The target was ribosome-binding factor A from Eubacteriales.

Target sequence: MANHRQERINEDAKRAISEIVRELKDPRIPTMCTVTAVHITPDLKFAKVFVSILDSQEVQQKAIKALVSASGYVRRELAHKIDLRNTPQINFVLDNSIEHGTHIAKLINQVCKDSDE

Starting nanobody (VHH), numbered sequentially along the chain: DVQLVESGGGLVQPGGSLRLSCAASGRTDDLYAMGWFRQAPGKAREFVVAIDVFGDTYDAVSLEGRFTISRDNAKNTVYLQINSLRPEDTAVYYCASKRLTGYDLYYDPDDYDYWGQGTLVTVSS

Co-folded model of the target and the binder:
């Protein structure tokens, strides 16, 4: 059970960061902005925060800029919500799993068309 | 306050392989990612590949997976393995590193804070 400390830290941070992001008042952040994962380095220096934004690429880009500009605030609020010796610097990353898979599928389809003869 | 030293460049034949190294020294605690760029004569500096502190890699799709980055965290060193070398891979290869900005554009040279001197790779036909 002690082996799950890192997993618990990641999950606690995910819940805390999700709450903080929901409370942000920046209009560039749409209501369909979801924190899907948080990965923290073992030394607690860095956190990668994956966000899913169900909207256009233009809205996604504006939302990421808003999250980046708020990262200092999010870091300070995280420090208040969880008891860590060191509060990580926060990197917000778009969760592009669907978009990445579509790109790979297009490449595969191109090759298959060329070889259908 | 951060120095990057590349090594391993040289002359290789088409189809060959080469391994470049980049050692980081100085105040490396804040480094978030390291990567490789290249610049052929008369061309803009081009993104090749990067790796972050989580071990996630980012590579240029146009290079078709022939370029692989790896990291030795204990030595603050990244490696670039270049396979199936082609004459168009001839360039000066630069190691670069960056702090976390929260809006990380791994492919953009302006996003990187520190640069090495470069090492020449020549692929002769």
């Amino acid at each position: 059970m002690a082996n799950h400390r890192q997993e618990r830290i990641n999950e606690d941070a995910k819940r805390a960061i999700s709450e903080i992001v929901r409370e942000l008042k920046d209009p560039r952040i749409p209501t369909m902005c979801t924190v899907t994962a948080v990965h923290i380095t073992p030394d607690l220096k860095f956190a990668k925060v994956f966000v899913s934004i169900l909207d256009s690429q233009e809205v996604q880009q504006k939302a990421i800029k808003a999250l980046v500009s708020a990262s200092g605030y999010v870091r300070r609020e995280l420090a208040h919500k969880i008891d860590l010796r060191n509060t990580p610097q926060i990197n917000f990353v778009l969760d592009n799993s669907i978009e990445h898979g579509t790109h790979i599928a297009k490449l595969i389809n191109q090759v298959c068309k060329d070889s259908d003869e | 306050d951060v120095q990057l030293v590349e090594s391993g460049g040289g002359l290789v034949q088409p189809g060959g392989s080469l391994r470049l190294s980049c050692a980081a020294s100085g105040r490396t605690d804040d480094l978030y990612a390291m990567g490789w760029f290249r610049q052929a004569p008369g061309k803009a500096r081009e993104f090749v590949v990067a790796i972050d502190v989580f071990g996630d890699t980012y590579d240029a799709v146009s290079l078709e997976g022939r370029f692989t980055i790896s990291r030795d965290n204990a030595k603050n060193t990244v490696y670039l393995q270049i396979n199936s070398l082609r004459p168009e891979d001839t360039a000066v290869y630069y190691c670069a590193s960056k702090r976390l900005t929260g809006y990380d554009l791994y492919y953009d040279p302006d996003d990187y804070d520190y640069w090495g001197q470069g090492t020449l790779v020549t692929v002769s036909s």

All structures and binding outcomes described here were predicted by computation rather than measured.

Round 1 introduced F54L+D56T into the binder's CDR2, and computed binding went down sharply. F54 had rested against target residues H39, I40, T41, F46, A47 and K48, while D56 formed a salt bridge with that lysine. The variant had no reliable pose. Losing either the broad ring or the charge may have mattered, and the starting design remained the baseline.

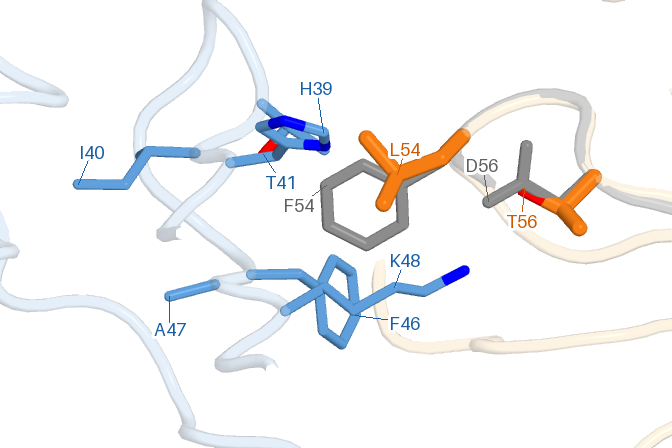
F54L+D56T is overlaid on the earlier pose, with old side chains gray, new ones orange, and target H39, I40, T41, F46, A47 and K48 blue. Each close-up shows one of several predicted models, with close polar atoms joined by dashes; the text follows the consensus of the predictions, so the two can differ.

In round 2, D56P+Y106N gave a large predicted loss. Proline removed the charge facing target K48 and restricted the backbone, while asparagine replaced a CDR3 tyrosine that only grazed target N91. With no dependable model of the complex, their effects could not be separated.

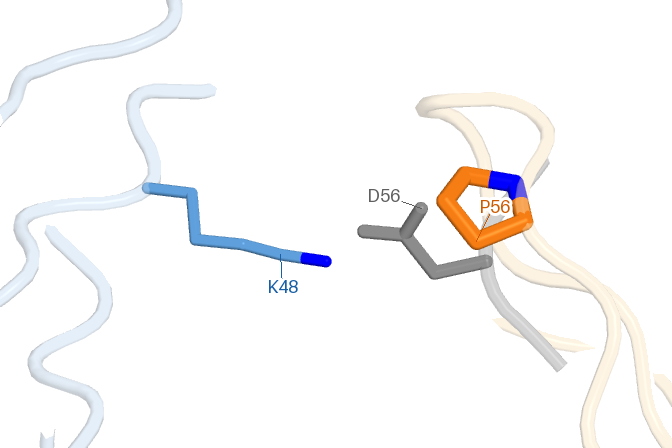
D56P is shown beside target K48.

Round 3 tried Y58E+L100P, which was computed to be favorable and became the baseline. Position 58 gave up its hydrogen bond to target K48, and P100 kept the leucine's packing against target F46 and Q89, though not N91. The binder shifted: its Y32 lost a hydrogen bond to target N91, its G102 backbone gained bonds to target N91 and F92, and its D104 formed a salt bridge with target K48. Proline may have shaped CDR3 for these contacts, but neither substitution was tested alone.

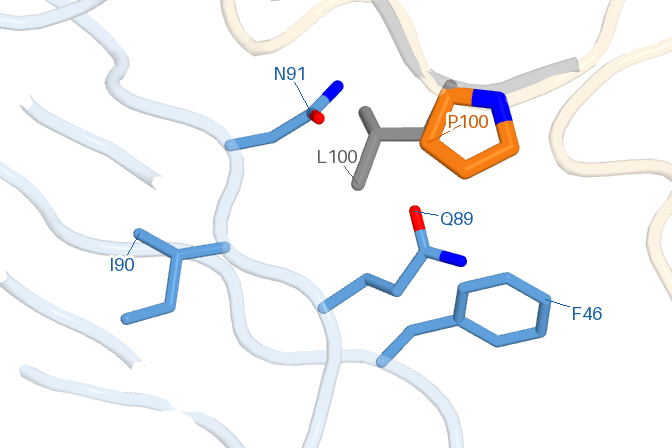
L100P is shown with target F46, Q89, I90 and N91.

With G102W+Y103N, the round 4 design was expected to be a much weaker binder. The tryptophan lay against target Q61, I64 and L94 in a shifted pose, without glycine's backbone hydrogen bonds. N103 lost the tyrosine's packing on target I64 and V68. The added bulk apparently could not make up for these losses.

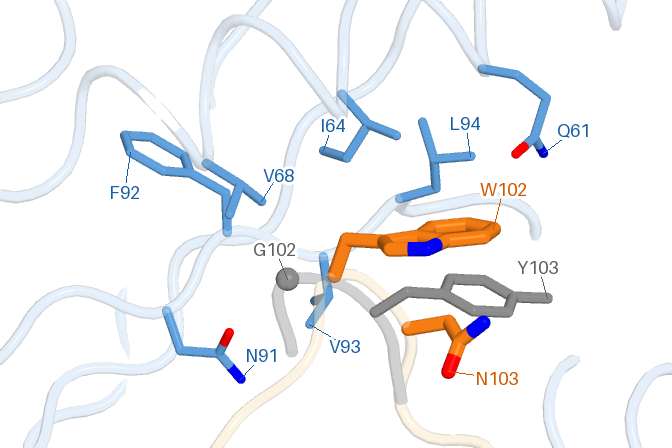
G102W+Y103N appears near target Q61, I64, V68 and L94, with the old binder overlaid on the new pose.

V53D+F54H, in round 5, was computed to be strongly unfavorable. Binder V53 had sat against target T41 and F46, adjoining the patch covered by binder F54. No trustworthy pose emerged, but a charge and a more polar ring probably suited this partly hydrophobic surface poorly.

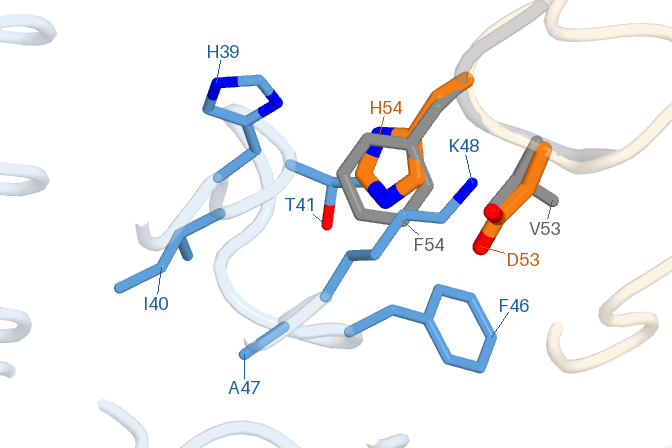
V53D+F54H is overlaid on the earlier pose near target H39, T41, F46 and K48.

Round 6 tested G102N+Y103P, and computed binding fell steeply. N102 touched target V68 and N91 and hydrogen-bonded to target S71 and the I90 and F92 backbones. P103, however, only brushed target I64 and V68, where tyrosine had packed. New hydrogen bonds need not mean a net gain, since polar groups give up water to form them.

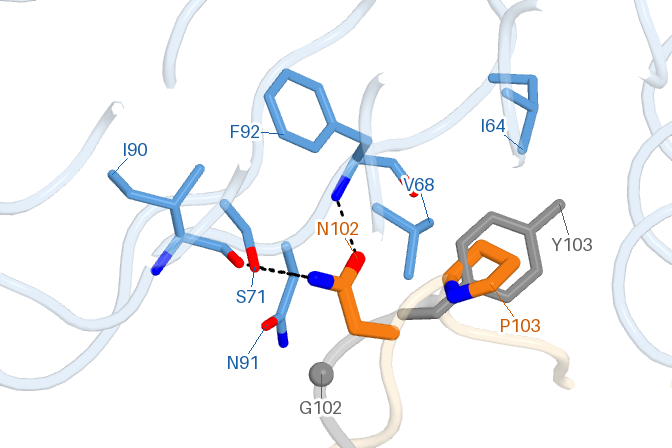
G102N+Y103P appears with target I64, V68, S71, I90 and F92, the old binder overlaid on the new pose.

G102D+D104E brought a large predicted loss in round 7, with no reliable placement. Binder D104 had paired with target K48, hydrogen-bonded to target N91 and the F92 backbone, and lain against target V93. Glutamate kept the charge but may have been too long, while D102 may have disturbed the neighboring backbone bonds.

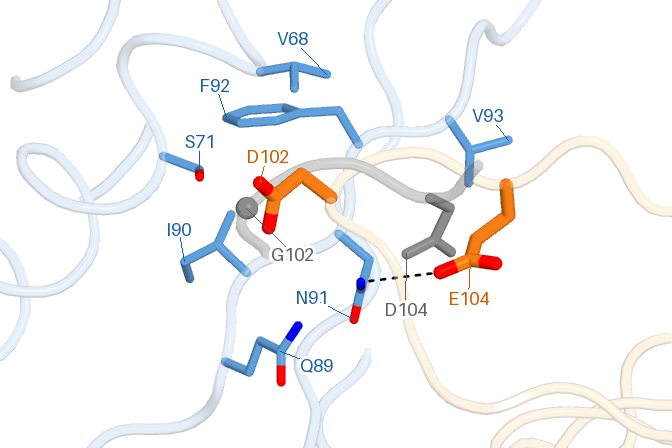
G102D+D104E is shown with target V68, S71 and Q89 through V93.

Round 8 combined D29W+D104S and was expected to yield a far weaker binder. In CDR1, the D29 backbone had hydrogen-bonded to target K45. Serine at 104 could not retain the salt bridge to target K48, a plausible cost, although the pose was too uncertain to confirm any explanation.

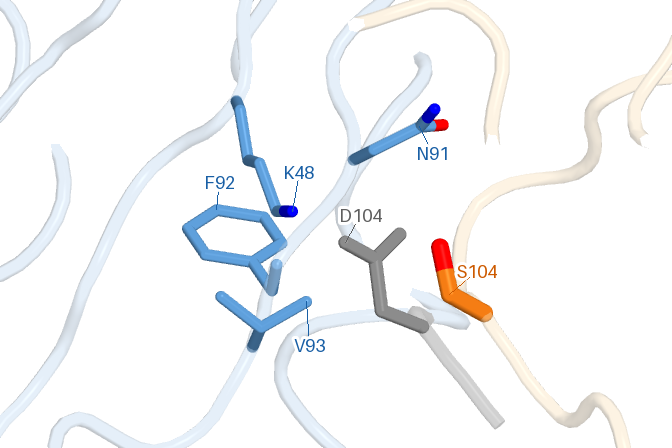
D104S is shown with target K48, N91, F92 and V93.

After F54I+G102D in round 9, computed binding dropped heavily. Branched isoleucine replaced the flat ring lying over target H39, I40 and T41, and aspartate replaced the flexible glycine bonded to target N91 and F92. Either could have spoiled the fit, and no convincing pose was found.

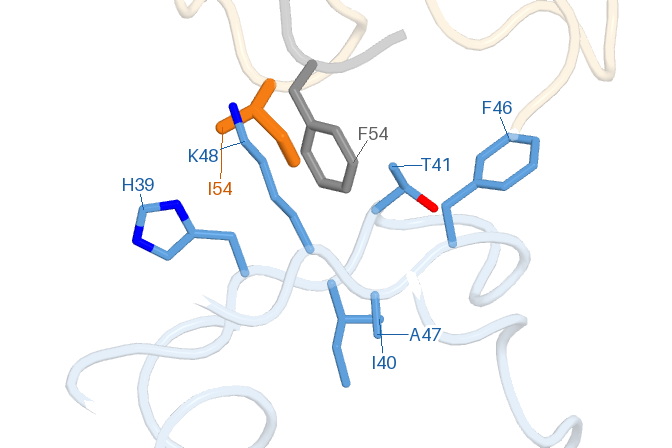
F54I is shown with target H39, I40, T41, F46, A47 and K48.

Round 10 introduced D59W+K98A, a predicted gain that was carried into the baseline. Neither original residue had touched the target consistently. A98 still did not, and W59 only skimmed target Q110, so their own contacts did not explain the result. Elsewhere, binder E58 gained a hydrogen bond to target Q110, the binder's T101 backbone bonded to target N91, and its Y103 met target K113, while its Y32 and F54 lost some packing. An indirect effect on loop shape was possible.

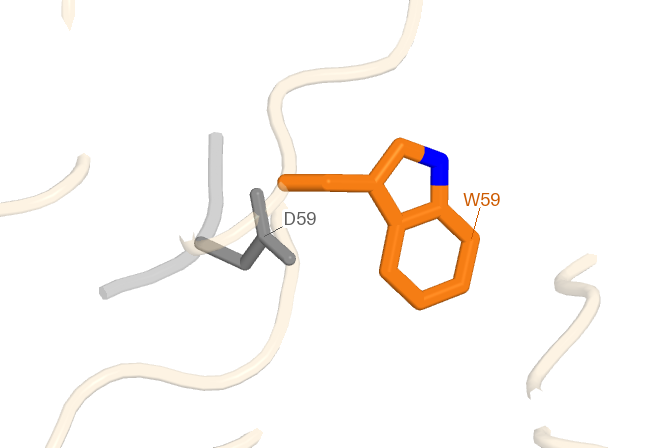
D59W is shown with no target residue near enough to draw.

G102D+Y107P was computed to be highly unfavorable in round 11. Binder Y107 had lain along target Q110, K113 and D114, hydrogen-bonding to the first and last of these helical residues. Proline made no lasting contact there. D102 touched target V68 but lost glycine's bonds to the target strand, so both surfaces lost contacts at once.

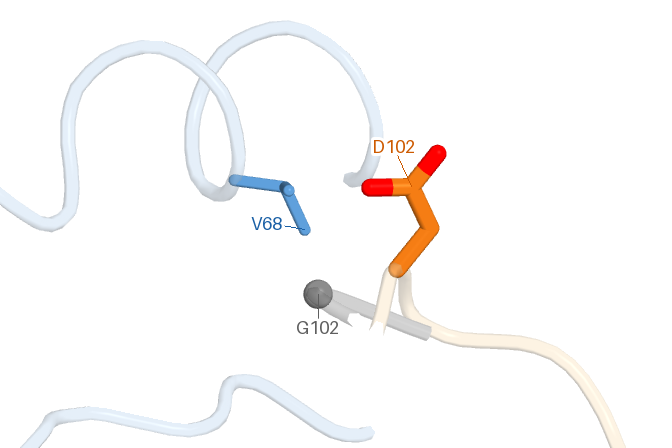
G102D appears beside target V68, with the old binder overlaid on the new pose.

In round 12, Y103P+Y107G sent computed binding far down. Binder Y103 had spanned target I64, V68 and K113 while hydrogen-bonding to target N109. In the altered pose, P103 reached only target I64 and V93, and G107 had no stable partner. Neither could offer tyrosine's combination of a wide ring and a hydroxyl.

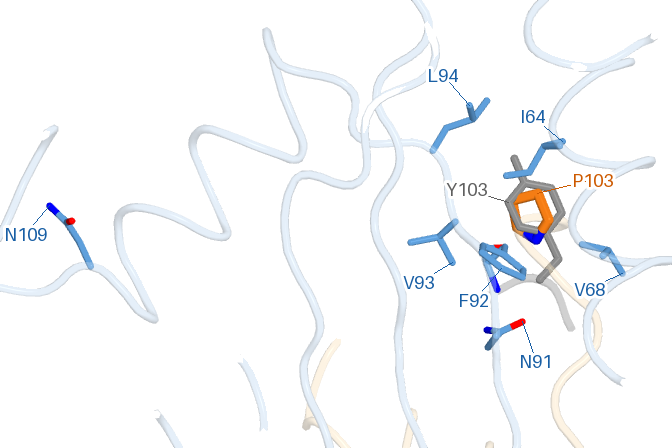
Y103P is shown with target I64, V68, V93 and N109.

Round 13 tried Y32D+F54W, with a large predicted loss and no credible pose. Binder Y32 had packed against target F46, an unpromising neighbor for aspartate. Tryptophan kept position 54 aromatic but may have been too large for the patch around target H39 and T41, though the pairing left this unresolved.

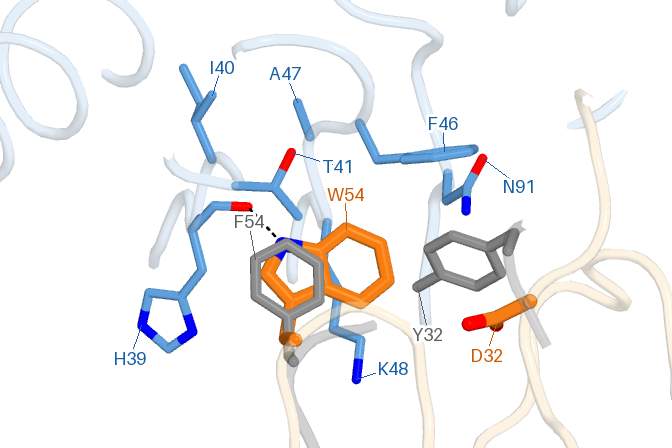
Y32D+F54W is shown with target H39, T41, F46, K48 and N91.

The V53A+Y103H design of round 14 was expected to be a much weaker binder. A53 still reached target F46 but no longer T41. H103 made only glancing contact with target N91, F92 and V93, leaving the helical surfaces that tyrosine had covered. Both side chains may simply have been too short.

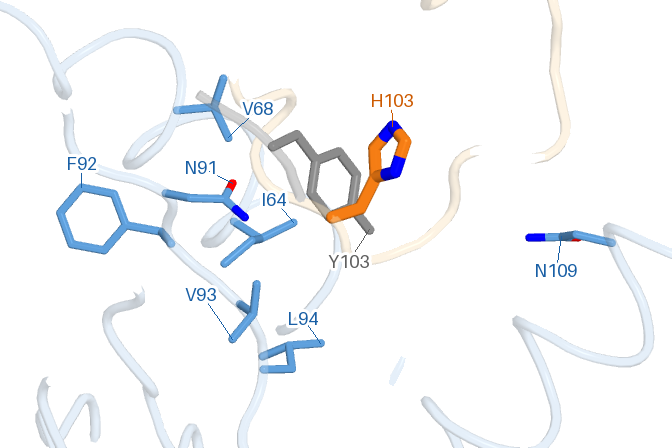
Y103H is shown with target I64, V68, N91 through L94 and N109.

For F54L+G102N in round 15, the predicted loss was large. L54 retained contact with target H39, T41 and K48 but lost I40. N102 merely grazed target V68 and lacked glycine's backbone bonds, while binder D104 lost its hold on target N91. The disturbance thus seemed to spread along CDR3.

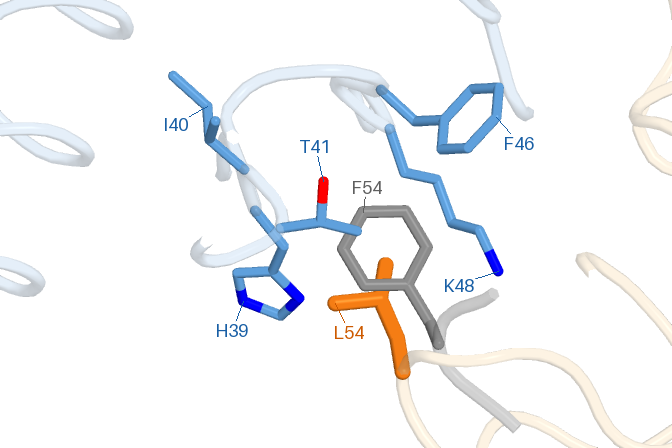
F54L is shown with target H39, I40, T41, F46 and K48.

Round 16 made D56N+Y103R, and computed binding went down greatly. Neutral N56 hardly touched target K48, aspartate's former salt-bridge partner. The binder moved, leaving R103 with only slight contact to target E99. Arginine's positive charge may have been unsuited to the tyrosine's site between target I64, V68 and K113.

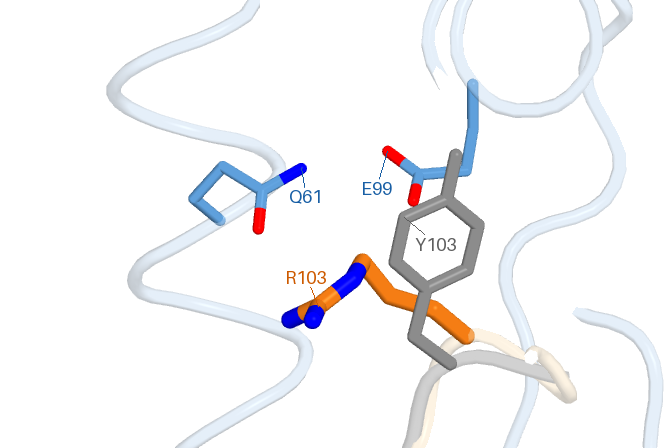
Y103R appears with target Q61 and E99, the old binder overlaid on the new pose.

D56Q+G102Y, in round 17, was computed to be unfavorable. Q56 replaced the salt bridge to target K48 with a hydrogen bond. In a shifted pose, Y102 packed against target Q61, I64 and L94, bonding to Q61 and the L94 backbone instead of N91 and F92. These contacts may have softened the loss, although binder P100 left target F46 and Q89.

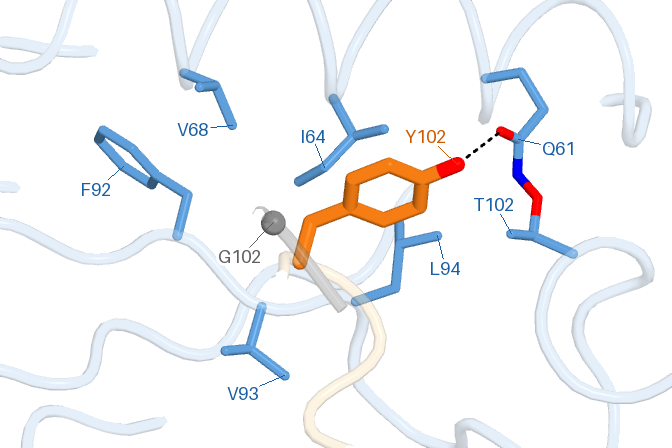
G102Y appears with target Q61, I64, F92 and L94, the old binder overlaid on the new pose.

Round 18 tested F54D+L105I and gave a large predicted loss, with no dependable pose. Aspartate could not reproduce the ring's packing, even with target K48 nearby as a possible charge partner. Binder L105 had lain against target N109 and K113, with a backbone bond to the latter, and isoleucine's different branching may have disturbed that fit.

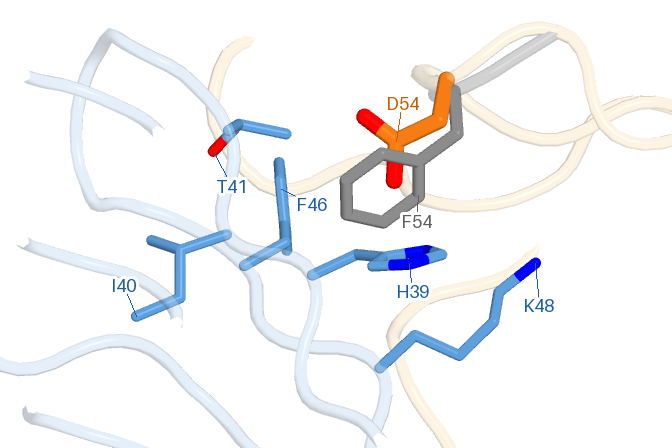
F54D is overlaid on the earlier pose near target H39, I40, T41, F46 and K48.

The best design was the round 10 baseline, carrying Y58E+D59W+K98A+L100P. Its interface was modelled with confidence, and it was expected to be a much stronger binder than the starting nanobody.

Final sequence: DVQLVESGGGLVQPGGSLRLSCAASGRTDDLYAMGWFRQAPGKAREFVVAIDVFGDTEWAVSLEGRFTISRDNAKNTVYLQINSLRPEDTAVYYCASARPTGYDLYYDPDDYDYWGQGTLVTVSS

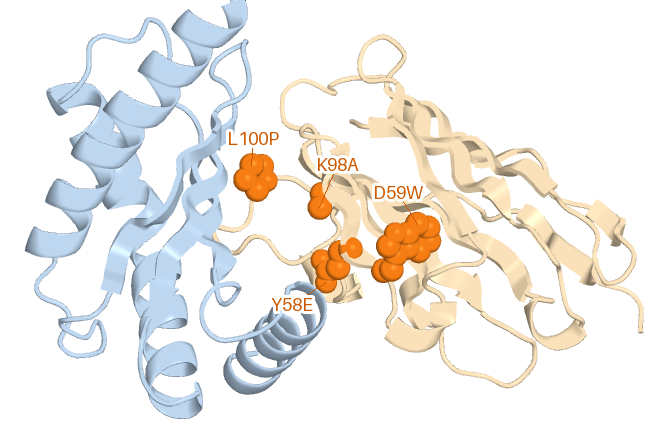
The whole final complex shows the target in pale blue, the binder in pale orange and the side chains that differ from the start as orange spheres.

Against this target, the predictions favored a CDR3 that paired with the target strand at N91 and F92, using glycine at binder position 102 and aspartate at 104, with P100 nearby against target F46 and Q89. They favored tyrosines at 103 and 107, which both packed and hydrogen-bonded along the target's helices, accompanied by binder L105 and D111 at target K113. In CDR2, the preference was for hydrophobic V53 and F54 around target T41, flanked by acidic D52 and D56 facing target K48. CDR1 added Y32 against target F46 and D29 paired with target K45.

The predictions disfavored every variant that added a side chain at 102, replaced the ring at 54, 103 or 107, removed the charge at 56 or altered D104, although paired substitutions left each individual cost uncertain. The computed gains came from keeping those residues and changing positions around them.